What a nanobody needs to hold on to the SMI1/KNR4 family protein from Bacillus

The target is an SMI1/KNR4 family protein from Bacillus, and the binder is a nanobody; both are numbered straight along the chains shown here.

Target: MDRDHISQLLPLKICNGWSVVLNNLSSEKRMQEKYELLKLQNEKRNAVIKVIFENDQYHVKVAGLKTEKIYEEKSFNEIEQLLEELEYQIWTVGSGVLEGLQPLSQHVPNFLRLKIPEGWTVDYISLKDTDPKTLEANDDAWLFDFNQDLLQISHKAKNLLLDVGWYPEGDPTGSYGIELIKNGDWENPLEDIMCTGLKELTTQLDHIFMKEMKNEY

Starting nanobody: QVQLVESGGGSVQAGGSLRLSCAASGRTFYIKNTAWFRQAPGKERENVAVIMRPAGYTYYAESVKGRFTISRDNAKNTVYLQMNSLKPEDTAVYYCAAEQVDLDSDGEIQRTIYWGQGTQVTVSS

Co-folded model of the target and the binder:
Amino acid sequence: MDRDHISQLLPLKICNGWSVVLNNLSSEKRMQEKYELLKLQNEKRNAVIKVIFENDQYHVKVAGLKTEKIYEEKSFNEIEQLLEELEYQIWTVGSGVLEGLQPLSQHVPNFLRLKIPEGWTVDYISLKDTDPKTLEANDDAWLFDFNQDLLQISHKAKNLLLDVGWYPEGDPTGSYGIELIKNGDWENPLEDIMCTGLKELTTQLDHIFMKEMKNEY
Amino acid sequence: QVQLVESGGGSVQAGGSLRLSCAASGRTFYIKNTAWFRQAPGKERENVAVIMRPAGYTYYAESVKGRFTISRDNAKNTVYLQMNSLKPEDTAVYYCAAEQVDLDSDGEIQRTIYWGQGTQVTVSS
């Protein structure tokens, strides 16, 4: 079976306001040439985050979107060190630290890591990496982390909106609902899927991304 | 059950402006999407604009893009359609619609669409 691009991507905590301009960030260890791995931009924060592989190292750069001022530049030999810094920068820059604002949390929240390909913008995320199958029915997480507003991402060039919620809100017997809409046509969604587990949710999202990249939407 | 009441329709000369309101009441907690549709005499109903919570994603039909603006006031459970640079071809009955998402008794996703009764917009040349 041919390996697809989505299966090769490393999943990331990409938070509110970030557009994925380019995503080639892979778990494969053979980076043999200069290679753009990731470009994220956030218009609200006037910021760009880039990752390149060059000279056998990963390079993370945080810059102004319009000014090209460089705020941060770091290099790492190991992918895990890169990922830690990258997710920290996504969260803190997305929270407005370049403008002197404070993040709502000093630590990167436990958002579900996603393999979001180029062309998508994260409009809203509160979706956590908590598997509902591991929770007791009386867990407070049902009240705070399982509502109908978990993930909303858009592909502006194709007029696609991907929405994820938990239904009914706060109900341990409920389900994730995944809806893909084109051109605002919620009466005829392109995808309308339910599932009850975090692994199943991730599989369905990756499949939708793969179909989008194949121009099947 | 959700009830939608449109207001703000009327007659205006070409080039004028109108603002429509769609006030929602009842079990509004689960509403995900609100849209404006329009239907001119002898034509099929068409989607004019959509707004979705929580991020405020918007969509506009090409025929109105740049002239119409949809917005939402969550505190009032009201969605607005600001219509500028109106043309005679904008003459139609305008309907708001809202999508509620829930589970049915069998644990399956159920999507319910509520419609308002409509408000007439007439644009004279």

Everything below, structures and outcomes alike, is computed by a structure prediction model rather than measured, so it may not reflect real binding.

The first mutant carries Y59Q. In the starting design, the baseline for now, Y59 sits in CDR2 and packs on the target's N183 and G184. The mutant ranks far worse, and the baseline stays. The model gives no trustworthy placement for Q59, so there are no new contacts to compare. A likely reason is that glutamine lacks the broad aromatic ring that tyrosine lays against this loop.

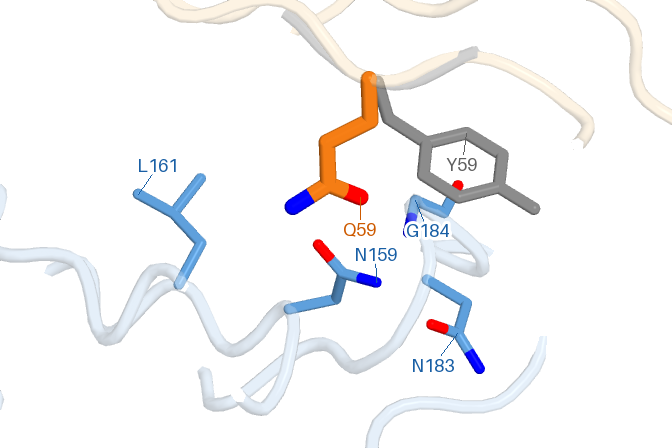
Y59Q laid onto the earlier design's pose, with the old side chain in gray, the new one in orange and the target's N159, L161, N183 and G184 in blue. These views use one predicted model apiece and draw its polar contacts as dashes; the text counts only contacts that most of the models share.

Next come three mutations together: R53S+V101I+I109V. R53, in CDR2, packs on the target's Q148, forms a salt bridge with D149 and makes a backbone H-bond to Q152. In CDR3, V101 packs on Y167, and I109 packs on Y167 and M194. This mutant ranks worse, so the starting design is still the baseline. None of the three new residues is placed reliably. Serine cannot replace arginine's charge opposite D149, which may contribute, but the trial cannot separate the three mutations.

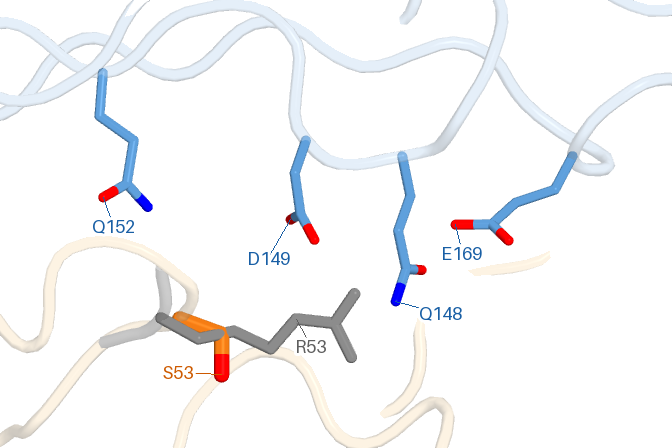
R53S, shown with the target's Q148, D149, Q152 and E169.

I113R changes a CDR3 residue that packs on the target's W186 and E187. It ranks about the same as the baseline, which is kept. R113 touches the same two residues. Arginine's long chain can probably still lie against W186, while its charge is at least compatible with E187.

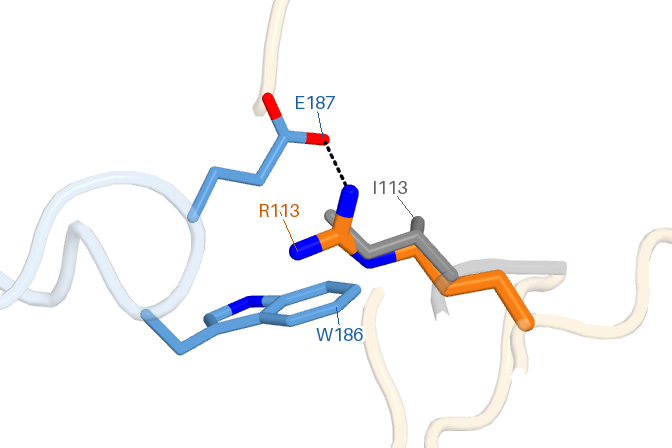
I113R, shown beside the target's W186 and E187.

P54I is a CDR2 mutation. P54 packs on the target's Y124 and D149. The mutant ranks better and becomes the new baseline. I54 keeps both contacts, and the neighbors shift a little: M52 gains Q152 but loses I181, V50 loses G184, and R53 gives up its backbone H-bond to Q152. That list does not show a clear gain, though isoleucine's larger nonpolar side chain may fill the space beside Y124 better.

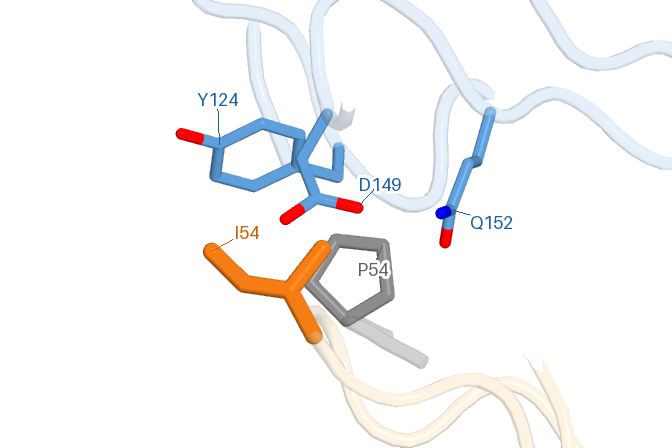
P54I, shown with the target's Y124, D149 and Q152.

The following mutant, built on I54, combines L103Y+E108V+R111K, all in CDR3. L103 packs on the target's Y167 and P168, E108 only grazes M194, and R111 packs on E179 while forming salt bridges with E179 and D192. The combination ranks worse, and the P54I design remains the baseline. Y103 keeps P168 but loses Y167, V108 has no steady contact, and K111 keeps both salt bridges without the packing on E179. K32 and R53 also stop packing on Q148. The poorer fit of the new side chains may matter, but no single mutation can be blamed.

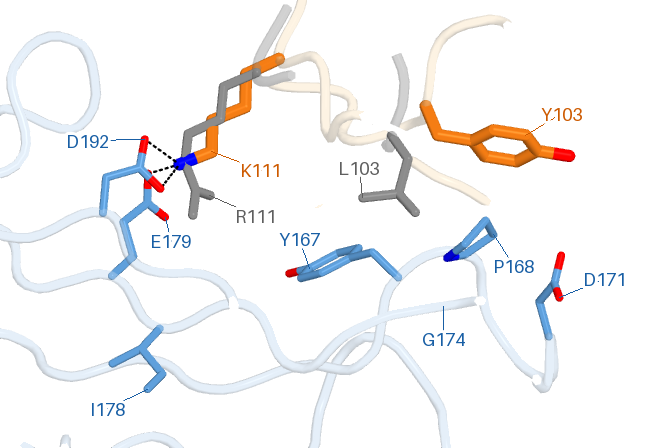
R111K and L103Y, shown with the target's Y167, P168, D171, G174, I178, E179 and D192.

V101D puts an acid in CDR3 where V101 packs on the target's Y167. The mutant ranks far worse and is dropped. D101 has no reliable placement. A charged side chain is a poor replacement for a nonpolar one against an aromatic ring, and the target's acidic E179 is in the same neighborhood, so repulsion may add to the problem.

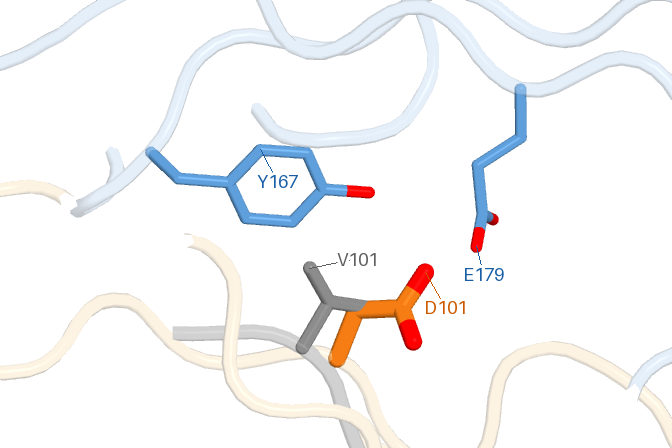
V101D, shown with the target's Y167 and E179.

N33Y+A35F+L103Y enlarges two CDR1 residues and alters one in CDR3. N33 and A35 both pack on the target's W186, while L103 packs on Y167 and P168. The triple mutant ranks worse, leaving the baseline unchanged. On paper the contacts look richer: Y33 keeps W186 and adds packing on L161 and an H-bond to D163, F35 stays on W186, and Y103 keeps both of its partners. Y30 also gains a backbone H-bond to Q148, although F29 loses E169 and E99 loses W186. These contacts do not explain the result. Crowding from the added bulk is possible, but which residue would cause it is unclear.

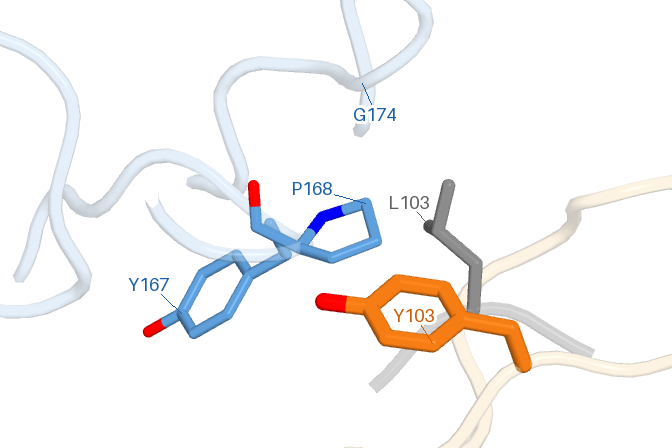
L103Y, shown with the target's Y167, P168 and G174.

Y57R is another single mutation in CDR2. Y57 packs on the target's D123, S154 and L161. The mutant ranks far worse, so Y57 stays in the baseline. R57 is not placed with confidence. D123 might seem to invite a positive charge, but losing the aromatic surface against L161 probably costs more.

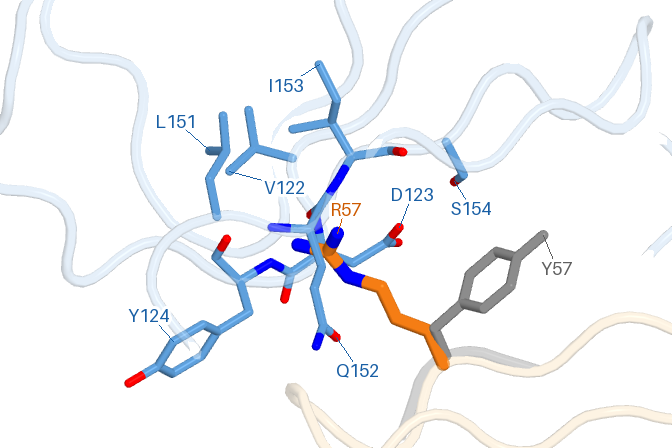
Y57R laid onto the earlier design's pose, shown with the target's V122, D123, Y124, L151, Q152, I153 and S154.

G107T adds a side chain in CDR3 at a position that makes only marginal contact with the target's M194. It ranks worse, and the baseline keeps its glycine. T107 makes the same marginal contact, and V50 even regains packing on G184. The contacts do not account for the drop.

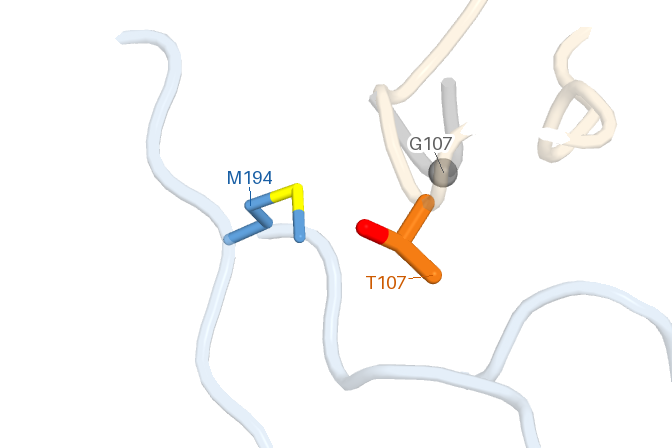
G107T, shown with the target's M194.

E99R reverses a charge in CDR3. E99 packs on the target's W186 but sits close to E179, another acid. The mutant ranks far better and becomes the new baseline, now carrying P54I and E99R. R99 keeps W186 and forms a salt bridge with E179. Swapping like charges for opposite ones is the natural explanation. Nearby, Y30 gains packing on E169 and a backbone H-bond to Q148, and M52 picks up W186 while losing Q152; F29 loses E169 and A35 loses W186.

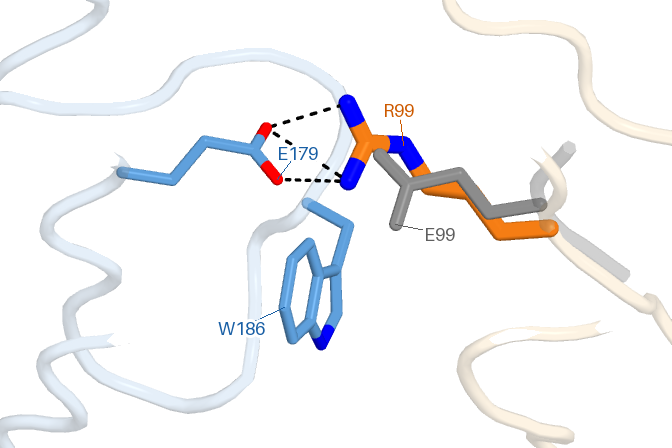
E99R, shown with the target's E179 and W186.

On that baseline, Y30V+R53G+I109E changes one residue in each CDR. Y30 packs on the target's E169 and makes a backbone H-bond to Q148, R53 has its salt bridge with D149, and I109 packs on Y167 and M194. The mutant ranks level with the baseline, which is retained. V30 and E109 have no steady contact, and G53 only brushes Q152. K32 loses its contacts with Q148 and its salt bridge with D163, while A35 regains W186, M52 regains I181 and I54 gains a backbone H-bond to Q152. Those gains may offset the losses, but the contacts alone do not settle it.

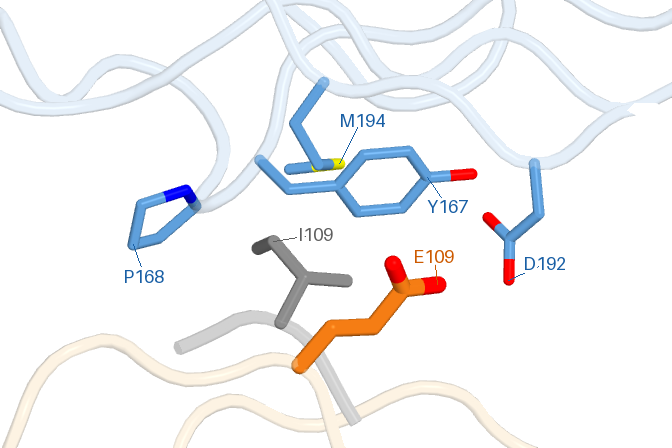
I109E, shown with the target's Y167, P168, D192 and M194.

N33M+Y57W+L103V also spans all three CDRs. N33 packs on the target's W186, Y57 on S154 and L161, and L103 on P168. This mutant ranks better, and all three mutations join the baseline. M33 packs on I181 as well as W186, W57 stays on L161 but leaves S154, and V103 reaches both Y167 and P168. K32 gains Y167, and A35 and F37 gain W186; Y30 loses its backbone H-bond to Q148, and M52 loses W186. More nonpolar contact is a plausible reason, with the credit shared among the three.

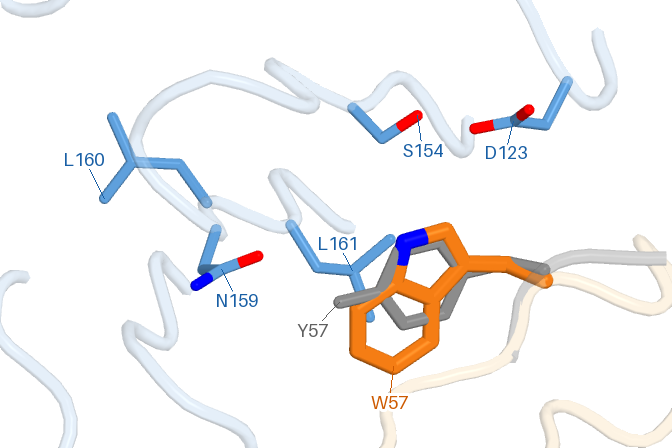
Y57W, shown with the target's D123, S154, N159, L160 and L161.

R99H revisits the charge-reversed position. R99 now forms a salt bridge with the target's E179, packs on W186 and uses its side chain for an H-bond to the backbone of W186. The mutant ranks worse, and R99 stays in the baseline. H99 still packs on W186 but loses both the salt bridge and the H-bond. Histidine is shorter and often uncharged, which fits that loss. M33 also loses I181, F37 loses W186, and Y59 loses its H-bond to the backbone of N183.

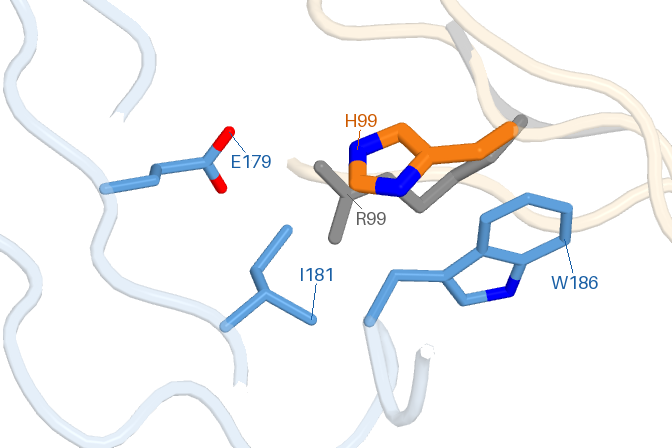
R99H, shown with the target's E179, I181 and W186.

V101I tests a slightly larger nonpolar residue against the target's Y167, where V101 packs. It ranks about the same, so the baseline does not change. I101 also packs on Y167, while R111 loses its packing on E179. Either nonpolar side chain seems to suit the tyrosine.

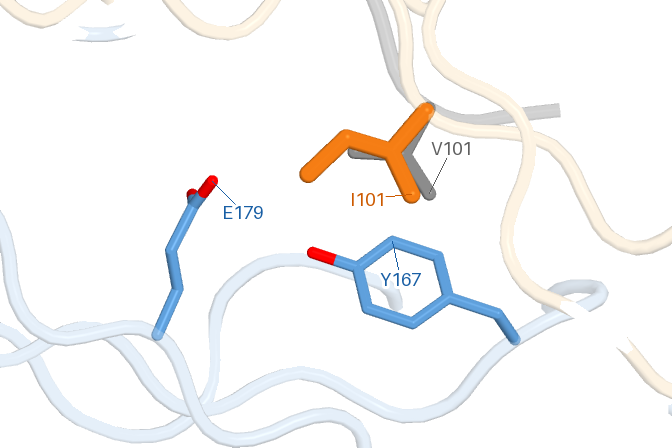
V101I, shown with the target's Y167 and E179.

I113T swaps a nonpolar CDR3 residue for a small polar one. I113 packs on the target's W186 and E187. The mutant is another near tie, and I113 is kept. T113 packs on W186 and forms H-bonds to W186 and E187, so polar contacts may make up for the lost nonpolar surface. Elsewhere, Y30 regains its backbone H-bond to Q148 and V50 gains W186, while K32 loses Y167, F37 loses W186 and Y59 loses its H-bond to the backbone of N183.

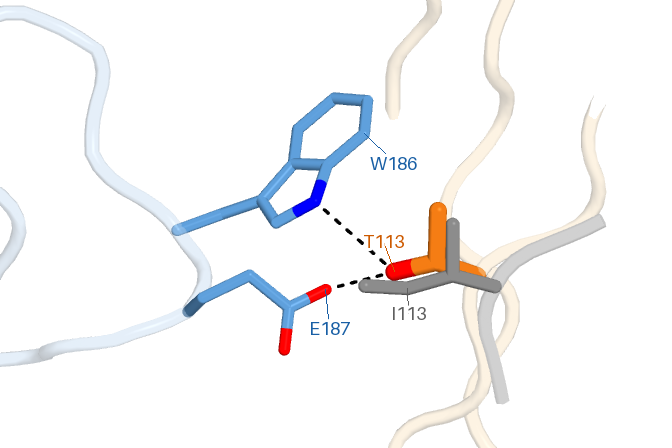
I113T, shown with the target's W186 and E187.

The best design overall is therefore the baseline carrying N33M, P54I, Y57W, E99R and L103V. It ranks far better than the starting nanobody, and its predicted interface is confident.

Final nanobody: QVQLVESGGGSVQAGGSLRLSCAASGRTFYIKMTAWFRQAPGKERENVAVIMRIAGWTYYAESVKGRFTISRDNAKNTVYLQMNSLKPEDTAVYYCAARQVDVDSDGEIQRTIYWGQGTQVTVSS

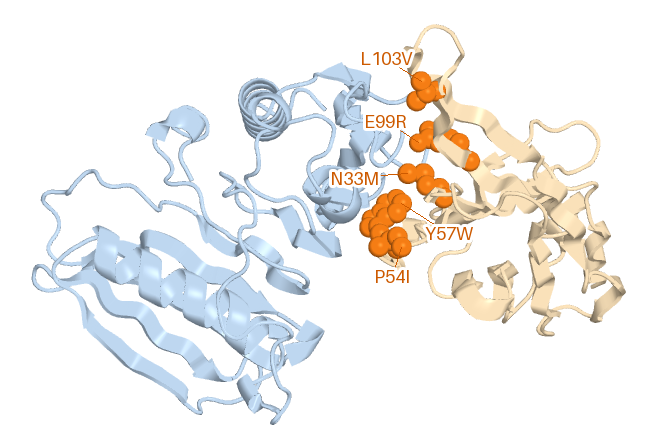
The whole final complex, with the target in pale blue, the binder in pale orange and the side chains that differ from the start as orange spheres.

Taken together, the predictions favor a binder that matches this target's mix of aromatic surface and acidic charge. The clearest lesson is at position 99, beside the target's E179 and W186: arginine is favored over both glutamate and histidine. Position 101 needs a nonpolar side chain against Y167; valine and isoleucine both serve, but aspartate does not. In CDR2, keep tyrosine at 59 rather than glutamine, and an aromatic residue at 57 rather than arginine, with tryptophan acceptable there as part of a successful combination. Isoleucine is favored over proline at 54, beside Y124 and D149.

Other positions call for more caution. K32 and R111 face acids, D149 and D163 for the first, E179 and D192 for the second, so positive charge makes sense at both, though neither was tested alone. Methionine at 33 and valine at 103 arrive in a winning group, while tyrosine at either position appears only in losing ones. Position 113 tolerates isoleucine, arginine or threonine, so it is a good place to adjust other properties. R53 and I109 are unresolved, since their replacements fare differently in different combinations. Above all, avoid acids near E179 and threonine at 107, and do not count contacts as proof of a better design: some mutants here gain them and still rank worse.